The site on this target, a glutaredoxin family protein from Bacteria candidate phyla, posed a problem of mixed chemistry. Nonpolar and acidic side chains lay together across helices and loops, and any polar group buried by a binder would need a partner in place of water. The binder was a nanobody, numbered here sequentially. Every structure and binding outcome was computed, and none was measured.

Target sequence: MSNSTPQIIVYSASWCAFCHAAKQYFDKLGVAYTERDVEQNPQYAEESVEKSGQMGIPVIDINGTVIVGFDRPKIDAALAAAKS

Starting nanobody: QVQLVETGGGLVQPGGSLRLSCTASGFTFSDYDMNWVRQAPGKGLEWLSGILASRGSAYYADSVKGRFTISRDNAKNTLYLQMNSLQPDDTAVYFCAKELWQAISSSHRVIYAKYWGQGTQVTVSS

Computed backbone of the complex, before any changes:
Amino acid sequence: MSNSTPQIIVYSASWCAFCHAAKQYFDKLGVAYTERDVEQNPQYAEESVEKSGQMGIPVIDINGTVIVGFDRPKIDAALAAAKS
Amino acid sequence: QVQLVETGGGLVQPGGSLRLSCTASGFTFSDYDMNWVRQAPGKGLEWLSGILASRGSAYYADSVKGRFTISRDNAKNTLYLQMNSLQPDDTAVYFCAKELWQAISSSHRVIYAKYWGQGTQVTVSS
């Protein structure tokens, strides 16, 4: 039992195309994630900014590693690290 | 009705300073994060800075960090941008925005905002 499913949080909004792309990528990989809608939830908007230090989305938190934007190389690295 | 009105733009020499103001009405100003964005001639929109409603924490784009300071006066419903060490590349129309977000990928950035001001022109030229 050395591996666990990574905790993935996606800060997103319904109008955000890159947010949809990120979610589709996780779906393709078969990896579960929690979505936090920042437009409808000011609390999540504040969390996203505090974690990332900037106002953009998606903000993707993989086991505490914060990635700004749909950045596949960084996502892949964080997912690989989470499996170790 | 939400209104945002930017003022304080103008012509300034390289190395100079300006303070922009954005007067807000039609909403509870203190409840909302506020942002500054600019658009240089022939360029897309660039997010510059944001300030949170809660603690007033401020965030900056790398291109302006250390030179620009965002602040707000909730009693006056006014957002400010103090701009120091201005360079010709800072020439742009500057907008304040309410309910702004950026959609980001490794190679692209798209700015969305529900409400914008009409903008104020800043020109940095010798």
């Amino acid at each position: 039992m050395s591996n666990s499913t990574p905790q993935i949080i996606v800060y997103s909004a319904s109008w955000c195309a890159f947010c949809h792309a990120a979610k589709q990528y996780f779906d393709k990989l078969g990896v579960a994630y929690t979505e936090r809608d920042v437009e409808q939830n000011p609390q999540y908007a504040e969390e996203s900014v505090e974690k990332s230090g900037q106002m953009g989305i998606p903000v993707i938190d993989i086991n505490g590693t914060v990635i700004v934007g749909f950045d596949r190389p960084k996502i892949d690295a964080a997912l690989a690290a989470a499996k170790s | 009705q939400v209104q945002l009105v930017e003022t304080g733009g103008g012509l300034v020499q390289p190395g100079g300073s300006l303070r922009l103001s954005c007067t807000a009405s039609g909403f509870t100003f203190s409840d909302y994060d506020m942002n500054w964005v600019r658009q240089a001639p022939g360029k897309g929109l660039e997010w510059l800075s944001g300030i949170l409603a809660s603690r007033g924490s401020a965030y900056y784009a790398d291109s302006v960090k250390g030179r620009f300071t965002i602040s707000r006066d909730n009693a006056k419903n006014t957002l400010y941008l103090q701009m120091n060490s201005l360079q010709p590349d800072d020439t742009a129309v500057y907008f304040c925005a309410k309910e702004l977000w950026q959609a980001i990928s490794s190679s692209h950035r798209v700015i969305y905002a529900k409400y914008w001001g009409q903008g104020t022109q800043v020109t940095v030229s010798s």

Residues belong to the binder unless identified as the target's.

## Step 1

Y59N, I104T and H108Y came together. Tyr59 had touched target Val49 and Gly53, and His108 target Phe18. Ile104 had met target Gly56, Val68 and Gly69, with backbone hydrogen bonds to target Ile57 and Phe70. This binder was predicted to underperform the starting design by far. No reliable pose emerged to explain why.

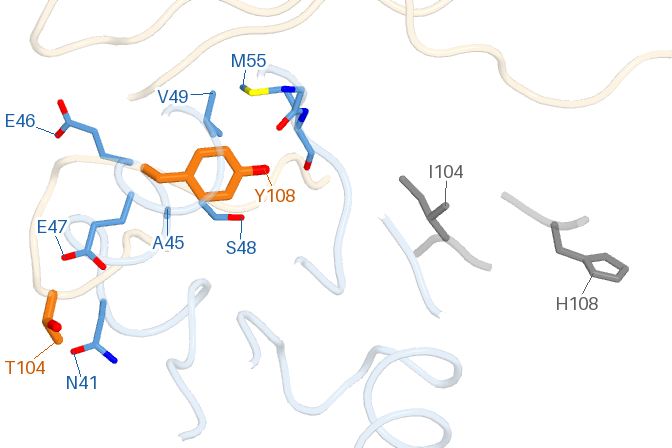
I104T and H108Y laid onto the earlier pose, with target Ala45, Glu46, Val49 and Met55 (old side chains gray, new orange, target blue). These views use one predicted model apiece and draw its polar contacts as dashes; the text counts only contacts that most of the models share.

## Step 2

Consider D33L and R109Y. Asp33 in CDR1 had only grazed target Met55, and Arg109 in CDR3 target Gln54. Predicted affinity was greatly raised, making this the running best. Leu33 packed against target Ala45 and Met55, while Tyr109 found no steady partner. Tyr32 gained contact with target Pro42, and Leu52 and Ala53 with target Glu46. Exchanging a carboxylate for hydrocarbon beside nonpolar residues plausibly helped, though neither substitution was isolated.

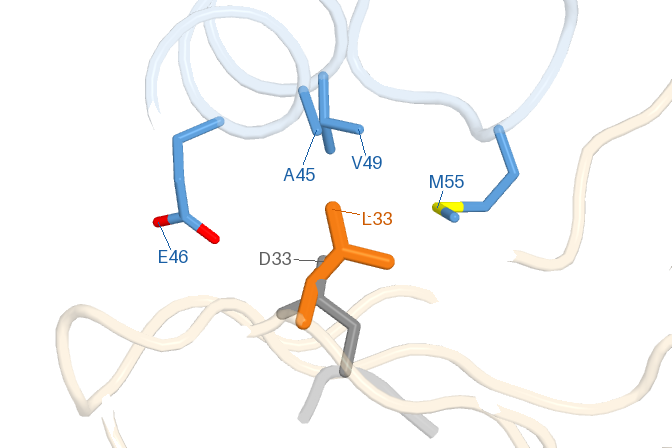
D33L with target Ala45, Glu46, Val49 and Met55.

## Step 3

L100V, S105F and Y109F altered CDR3, where Leu100 had brushed target Met55, Ser105 had touched target Phe18, and Tyr109 was unengaged. Honestly, the mutant looked like a wash in the predictions, and it was not kept. Phe105 added target Phe70, and Lys114 formed a salt bridge with target Glu39, without evident benefit.

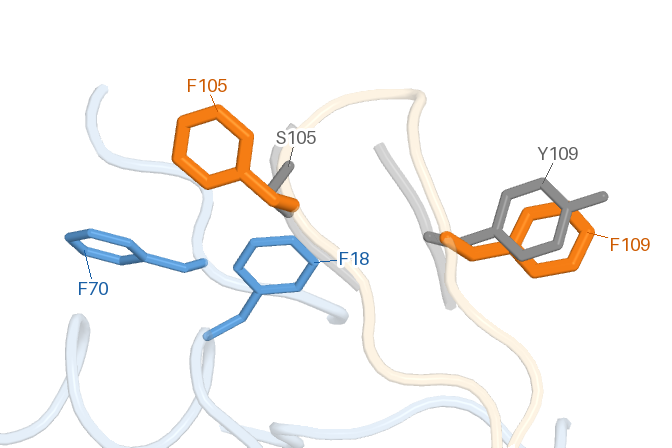
S105F and Y109F with target Phe18 and Phe70.

## Step 4

L33V and L52F accompanied S105F. Leu33 had contacted target Ala45 and Met55, Leu52 in CDR2 target Glu46, Val49 and Glu50, and Ser105 target Phe18. The variant was predicted to bind far worse, and its pose was uncertain. Since Phe105 had been tolerated before, reshaping the leucines against the target helix seemed the likelier cause.

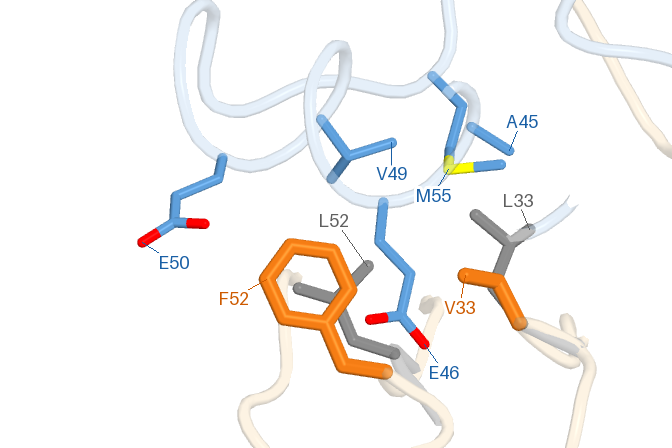
L52F and L33V with target Ala45, Glu46, Val49, Glu50 and Met55.

## Step 5

L52K and E99H replaced the leucine on target Glu46, Val49 and Glu50 and a glutamate near the like-charged target Glu39. The pair appeared strongly detrimental to predicted binding. Lys52 formed a salt bridge with target Glu50 and His99 touched target Glu39, but Leu33 lost target Ala45. Better charge pairing may not have repaid disturbed nonpolar packing.

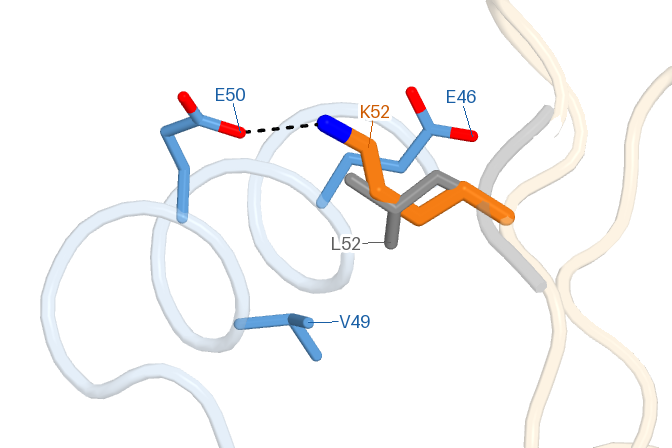
L52K with target Glu46, Val49 and Glu50.

## Step 6

L33Y, Q102F and Y109M changed the leucine on target Ala45 and Met55, a glutamine whose backbone bonded to target Met55 and Ile57, and the idle Tyr109. This binder was predicted to fall far short of the running best. Phe102 kept those bonds and added packing, Met109 stayed free, and Tyr33 lost target Ala45. An aromatic ring perhaps fitted position 33 poorly.

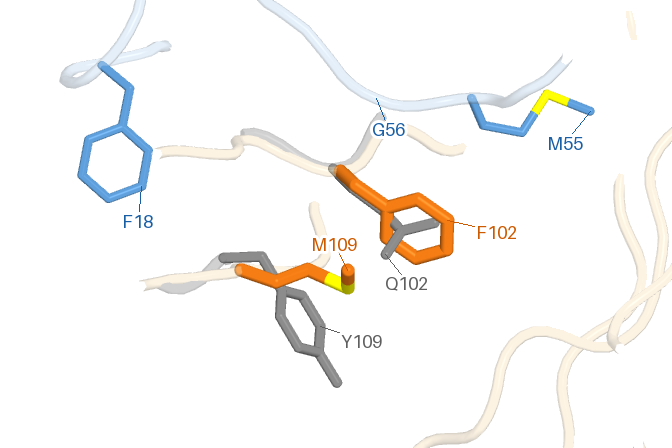
Q102F and Y109M with target Phe18, Met55 and Gly56.

## Step 7

Consider E99G, Q102M and I104T. Glu99 had sat near target Glu39, and Gln102 had paired with the target backbone at Met55 and Ile57. Ile104 had done so at target Ile57 and Phe70 while touching target Gly56 and Gly69. Computed affinity rose sharply, and all three substitutions joined the running best.

The pose shifted. Met102 lay against target Cys16, Ala17 and Phe18, Thr104 touched target Phe18, and Gly99 made no lasting contact. Trp101 left target Trp15, Val38 and Ala45, while Leu100 settled on target Val38, Ala45 and Met55. Trp101 and Ala103 now supplied the backbone pairing. Glycine may have both relieved repulsion and let CDR3 rearrange, but the credit could not be divided.

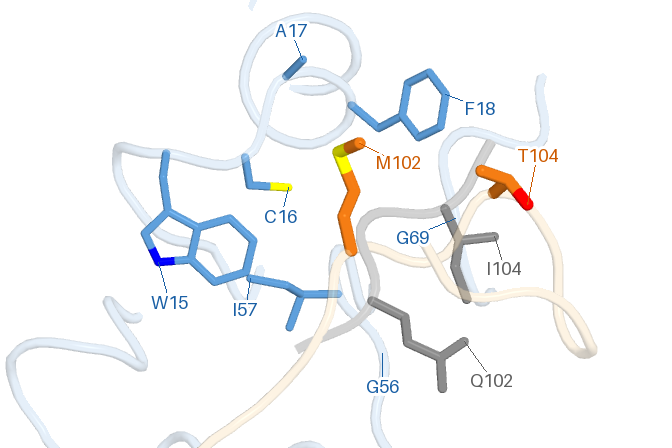
I104T and Q102M with target Cys16, Ala17, Phe18, Gly56 and Ile57.

## Step 8

L52Q, T104V and Y109F followed. Leu52 had covered target Glu46, Val49 and Glu50, and Thr104 target Phe18. Tyr109 had come to lie along target Gln54, Met55 and Gly56, hydrogen-bonding to that methionine's backbone. The mutant looked like a step backward in the predictions. Gln52 hydrogen-bonded to target Glu46, but Phe109 disengaged, Val104 took up the former Ile104 contacts, and Trp101 returned to target Trp15 and Val38. The missing hydroxyls may have supported the newer pose.

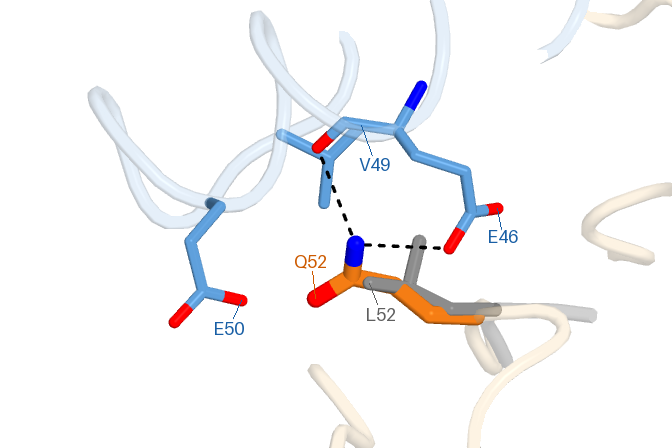
L52Q with target Glu46, Val49 and Glu50.

## Step 9

Y32N, G50L and M102L replaced a tyrosine on target Pro42, a glycine skimming target Met55, and the methionine on target Cys16, Ala17 and Phe18. The variant was modelled to bind much worse. Asn32 lost contact, Leu50 met target Val49 and Met55, and Leu102 moved to target Met55 and Gly56 as the pose shifted. Added bulk at 50 or branching at 102 could have displaced CDR3.

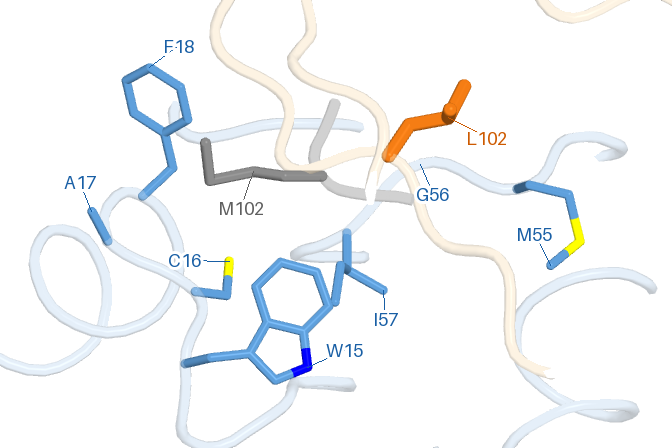
M102L with target Cys16, Ala17, Phe18, Met55 and Gly56.

## Step 10

L33N, M102F and Y112L were combined. Leu33 had rested on target Ala45 and Glu46 and Met102 on target Cys16, Ala17 and Phe18, while Tyr112 had no consistent partner. The set appeared highly detrimental to computed binding. Without a dependable pose, contacts could not explain the loss.

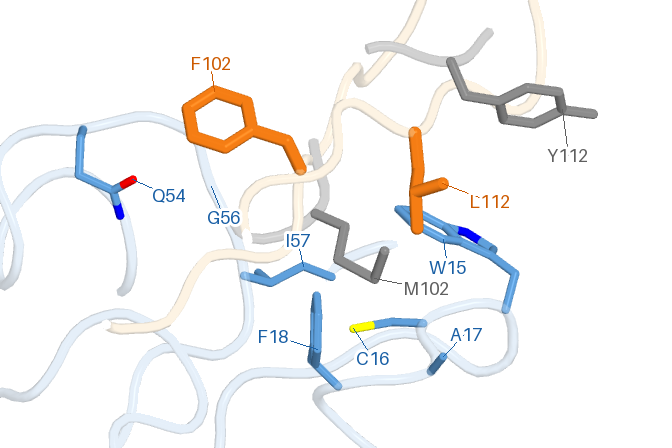
M102F and Y112L with target Trp15, Cys16, Ala17 and Phe18.

## Step 11

Y59V and T104I exchanged the CDR2 tyrosine on target Val49, Gly53 and Met55 and the threonine on target Phe18. This binder was expected to underperform the running best by a wide margin. Ile104 returned to target Gly56 and Gly69, and neither Val59 nor Tyr109 reached target Met55. Uncovering that methionine probably contributed.

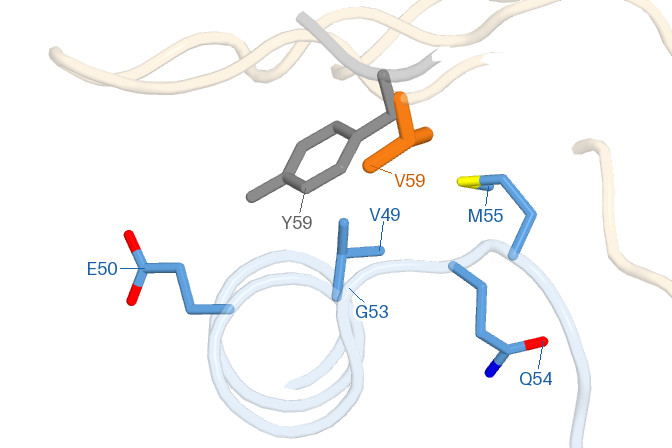
Y59V with target Val49, Gly53 and Met55.

## Step 12

Consider L33N and Y109M. Leu33 had touched target Ala45 and Glu46, and Tyr109 the target loop from Gln54 to Gly56. Relative to the running best, predicted affinity was greatly lowered. Asn33 touched target Met55 instead, Met109 held no contact, and Trp101 stopped packing against target Met55. Asparagine likely suited the helix less well, and methionine could not donate tyrosine's hydrogen bond.

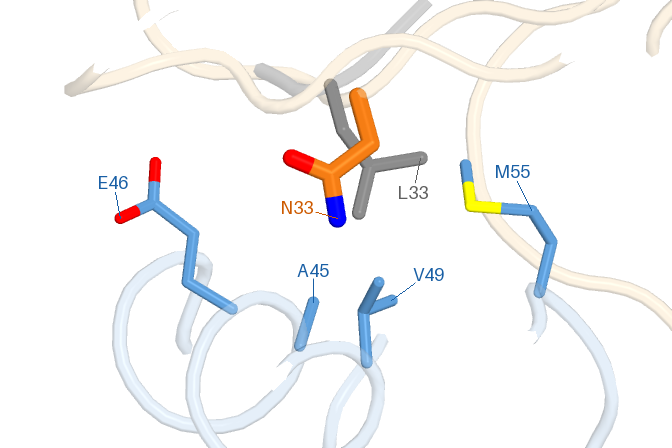
L33N with target Ala45, Glu46, Val49 and Met55.

## Step 13

N35G, R55K and A103L spanned all three CDRs. Asn35 had grazed target Met55, Arg55 had formed a salt bridge with target Glu50, and Ala103 had touched target Gly56 and bonded to the backbone of target Ile57. The variant was predicted to bind far worse. Gly35 was unengaged, and Lys55 and Leu103 preserved the old interactions, but Tyr109 lost target Gln54 and Met55. The larger Leu103 may have crowded it away.

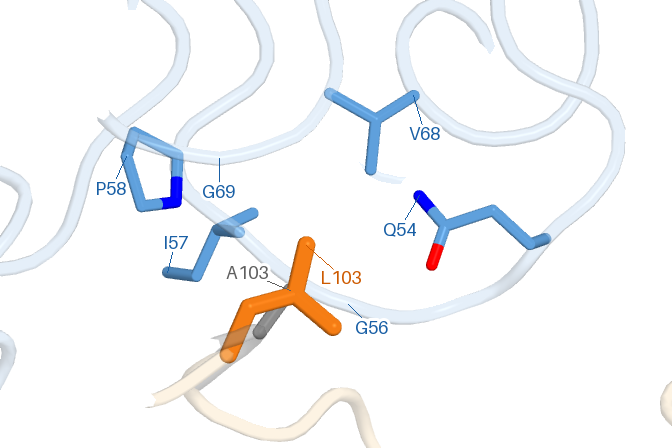
A103L with target Gln54, Gly56, Ile57 and Pro58.

## Step 14

A53N and S106R changed an alanine making a backbone hydrogen bond to target Glu46 and a serine scarcely reaching target Gln54 and Val68. The pair appeared severely detrimental to modelled binding. Asn53 kept its bond and added contact with target Glu46, while Arg106 found no stable partner. These contacts did not explain the result.

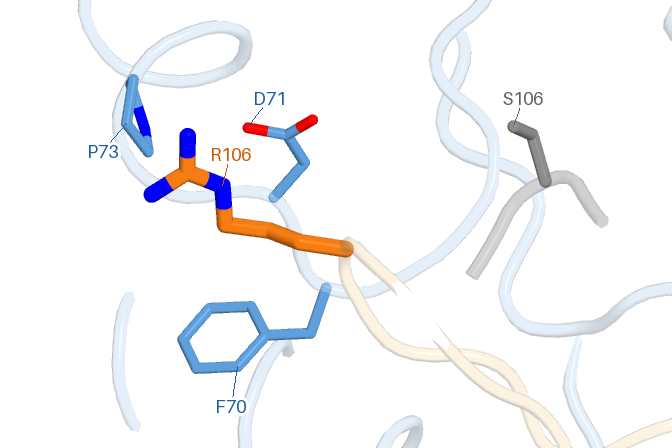
S106R with target Phe70, Asp71 and Pro73, the old binder laid onto the new pose.

## Step 15

N35W, Y59I and Y109H surrounded target Met55, which Asn35 had brushed, Tyr59 had packed against, and Tyr109 had hydrogen-bonded. Honestly, the mutant looked like a large step backward in the predictions. Trp35 reached target Val49 and Met55, but Ile59 lost that methionine and His109 detached. The pose shifted, taking Leu100 off target Val38 and Ala45, possibly because the bulky indole competed for space.

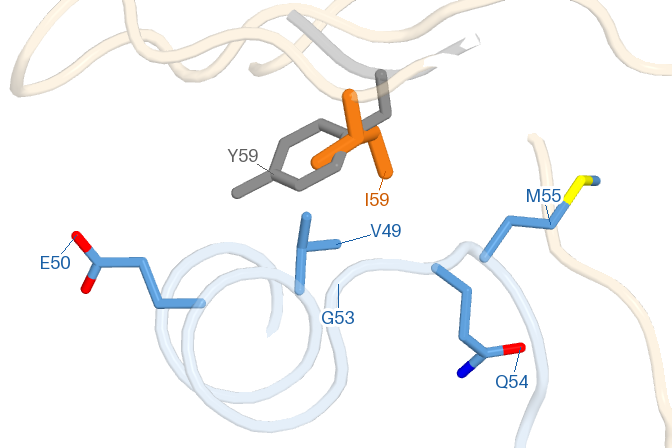
Y59I with target Val49, Gly53, Gln54 and Met55.

## Step 16

L33H and Y109L replaced the leucine on target Ala45 and Glu46 and the tyrosine along target Gln54 to Gly56. The variant was computed to bind much worse. His33 moved to target Met55, Leu109 lost the loop, and Arg55 lost its salt bridge with target Glu50. As in step 12, the hold on both helix and loop had probably loosened.

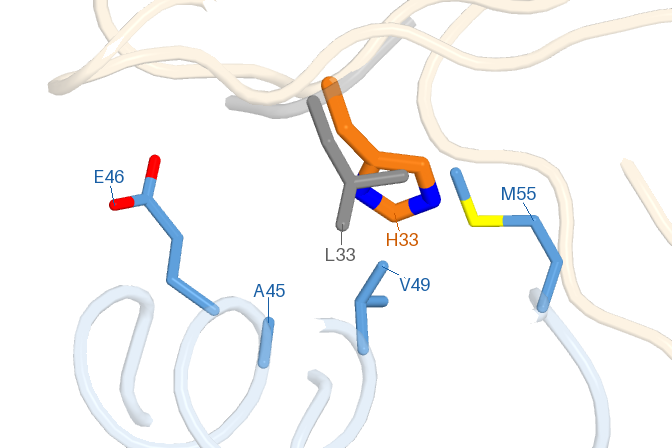
L33H with target Ala45, Glu46, Val49 and Met55.

## What the predictions favored

The overall best came from step 7. It carried D33L, E99G, Q102M, I104T and R109Y, had a confidently modelled interface, and was predicted to bind far better than the start.

Final nanobody: QVQLVETGGGLVQPGGSLRLSCTASGFTFSDYLMNWVRQAPGKGLEWLSGILASRGSAYYADSVKGRFTISRDNAKNTLYLQMNSLQPDDTAVYFCAKGLWMATSSSHYVIYAKYWGQGTQVTVSS

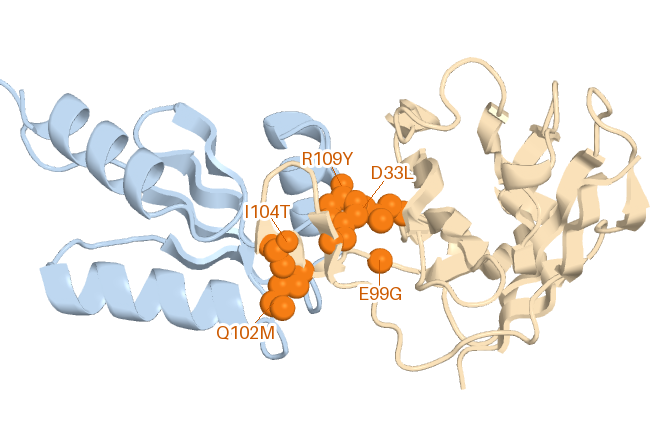
The whole complex, target pale blue and binder pale orange, with side chains that differ from the start as orange spheres.

Because substitutions always came in groups, each positional preference remained an inference. Along the target helix, the predictions favored medium-sized aliphatic side chains, Leu33 and Leu52. Around them, Tyr32 touched target Pro42, Ala53 and Ser54 hydrogen-bonded to target Glu46, and Arg55 paired with target Glu50.

They also favored enclosing target Met55 with nonpolar and aromatic groups: Trp47, Tyr59, Leu100, Trp101 and Tyr109. The preferred CDR3 had glycine at 99, flexible Met102 across target Cys16 to Phe18, and small Ala103 and Thr104, with backbone hydrogen bonds from positions 101 and 103 to the target loop.

The predictions argued against replacing Leu33, Leu52 or Tyr59, adding bulk at 35, 50 or 103, or removing Tyr109 once it had engaged the loop. An extra salt bridge or hydrogen bond did not rescue predicted binding when that packing was disturbed.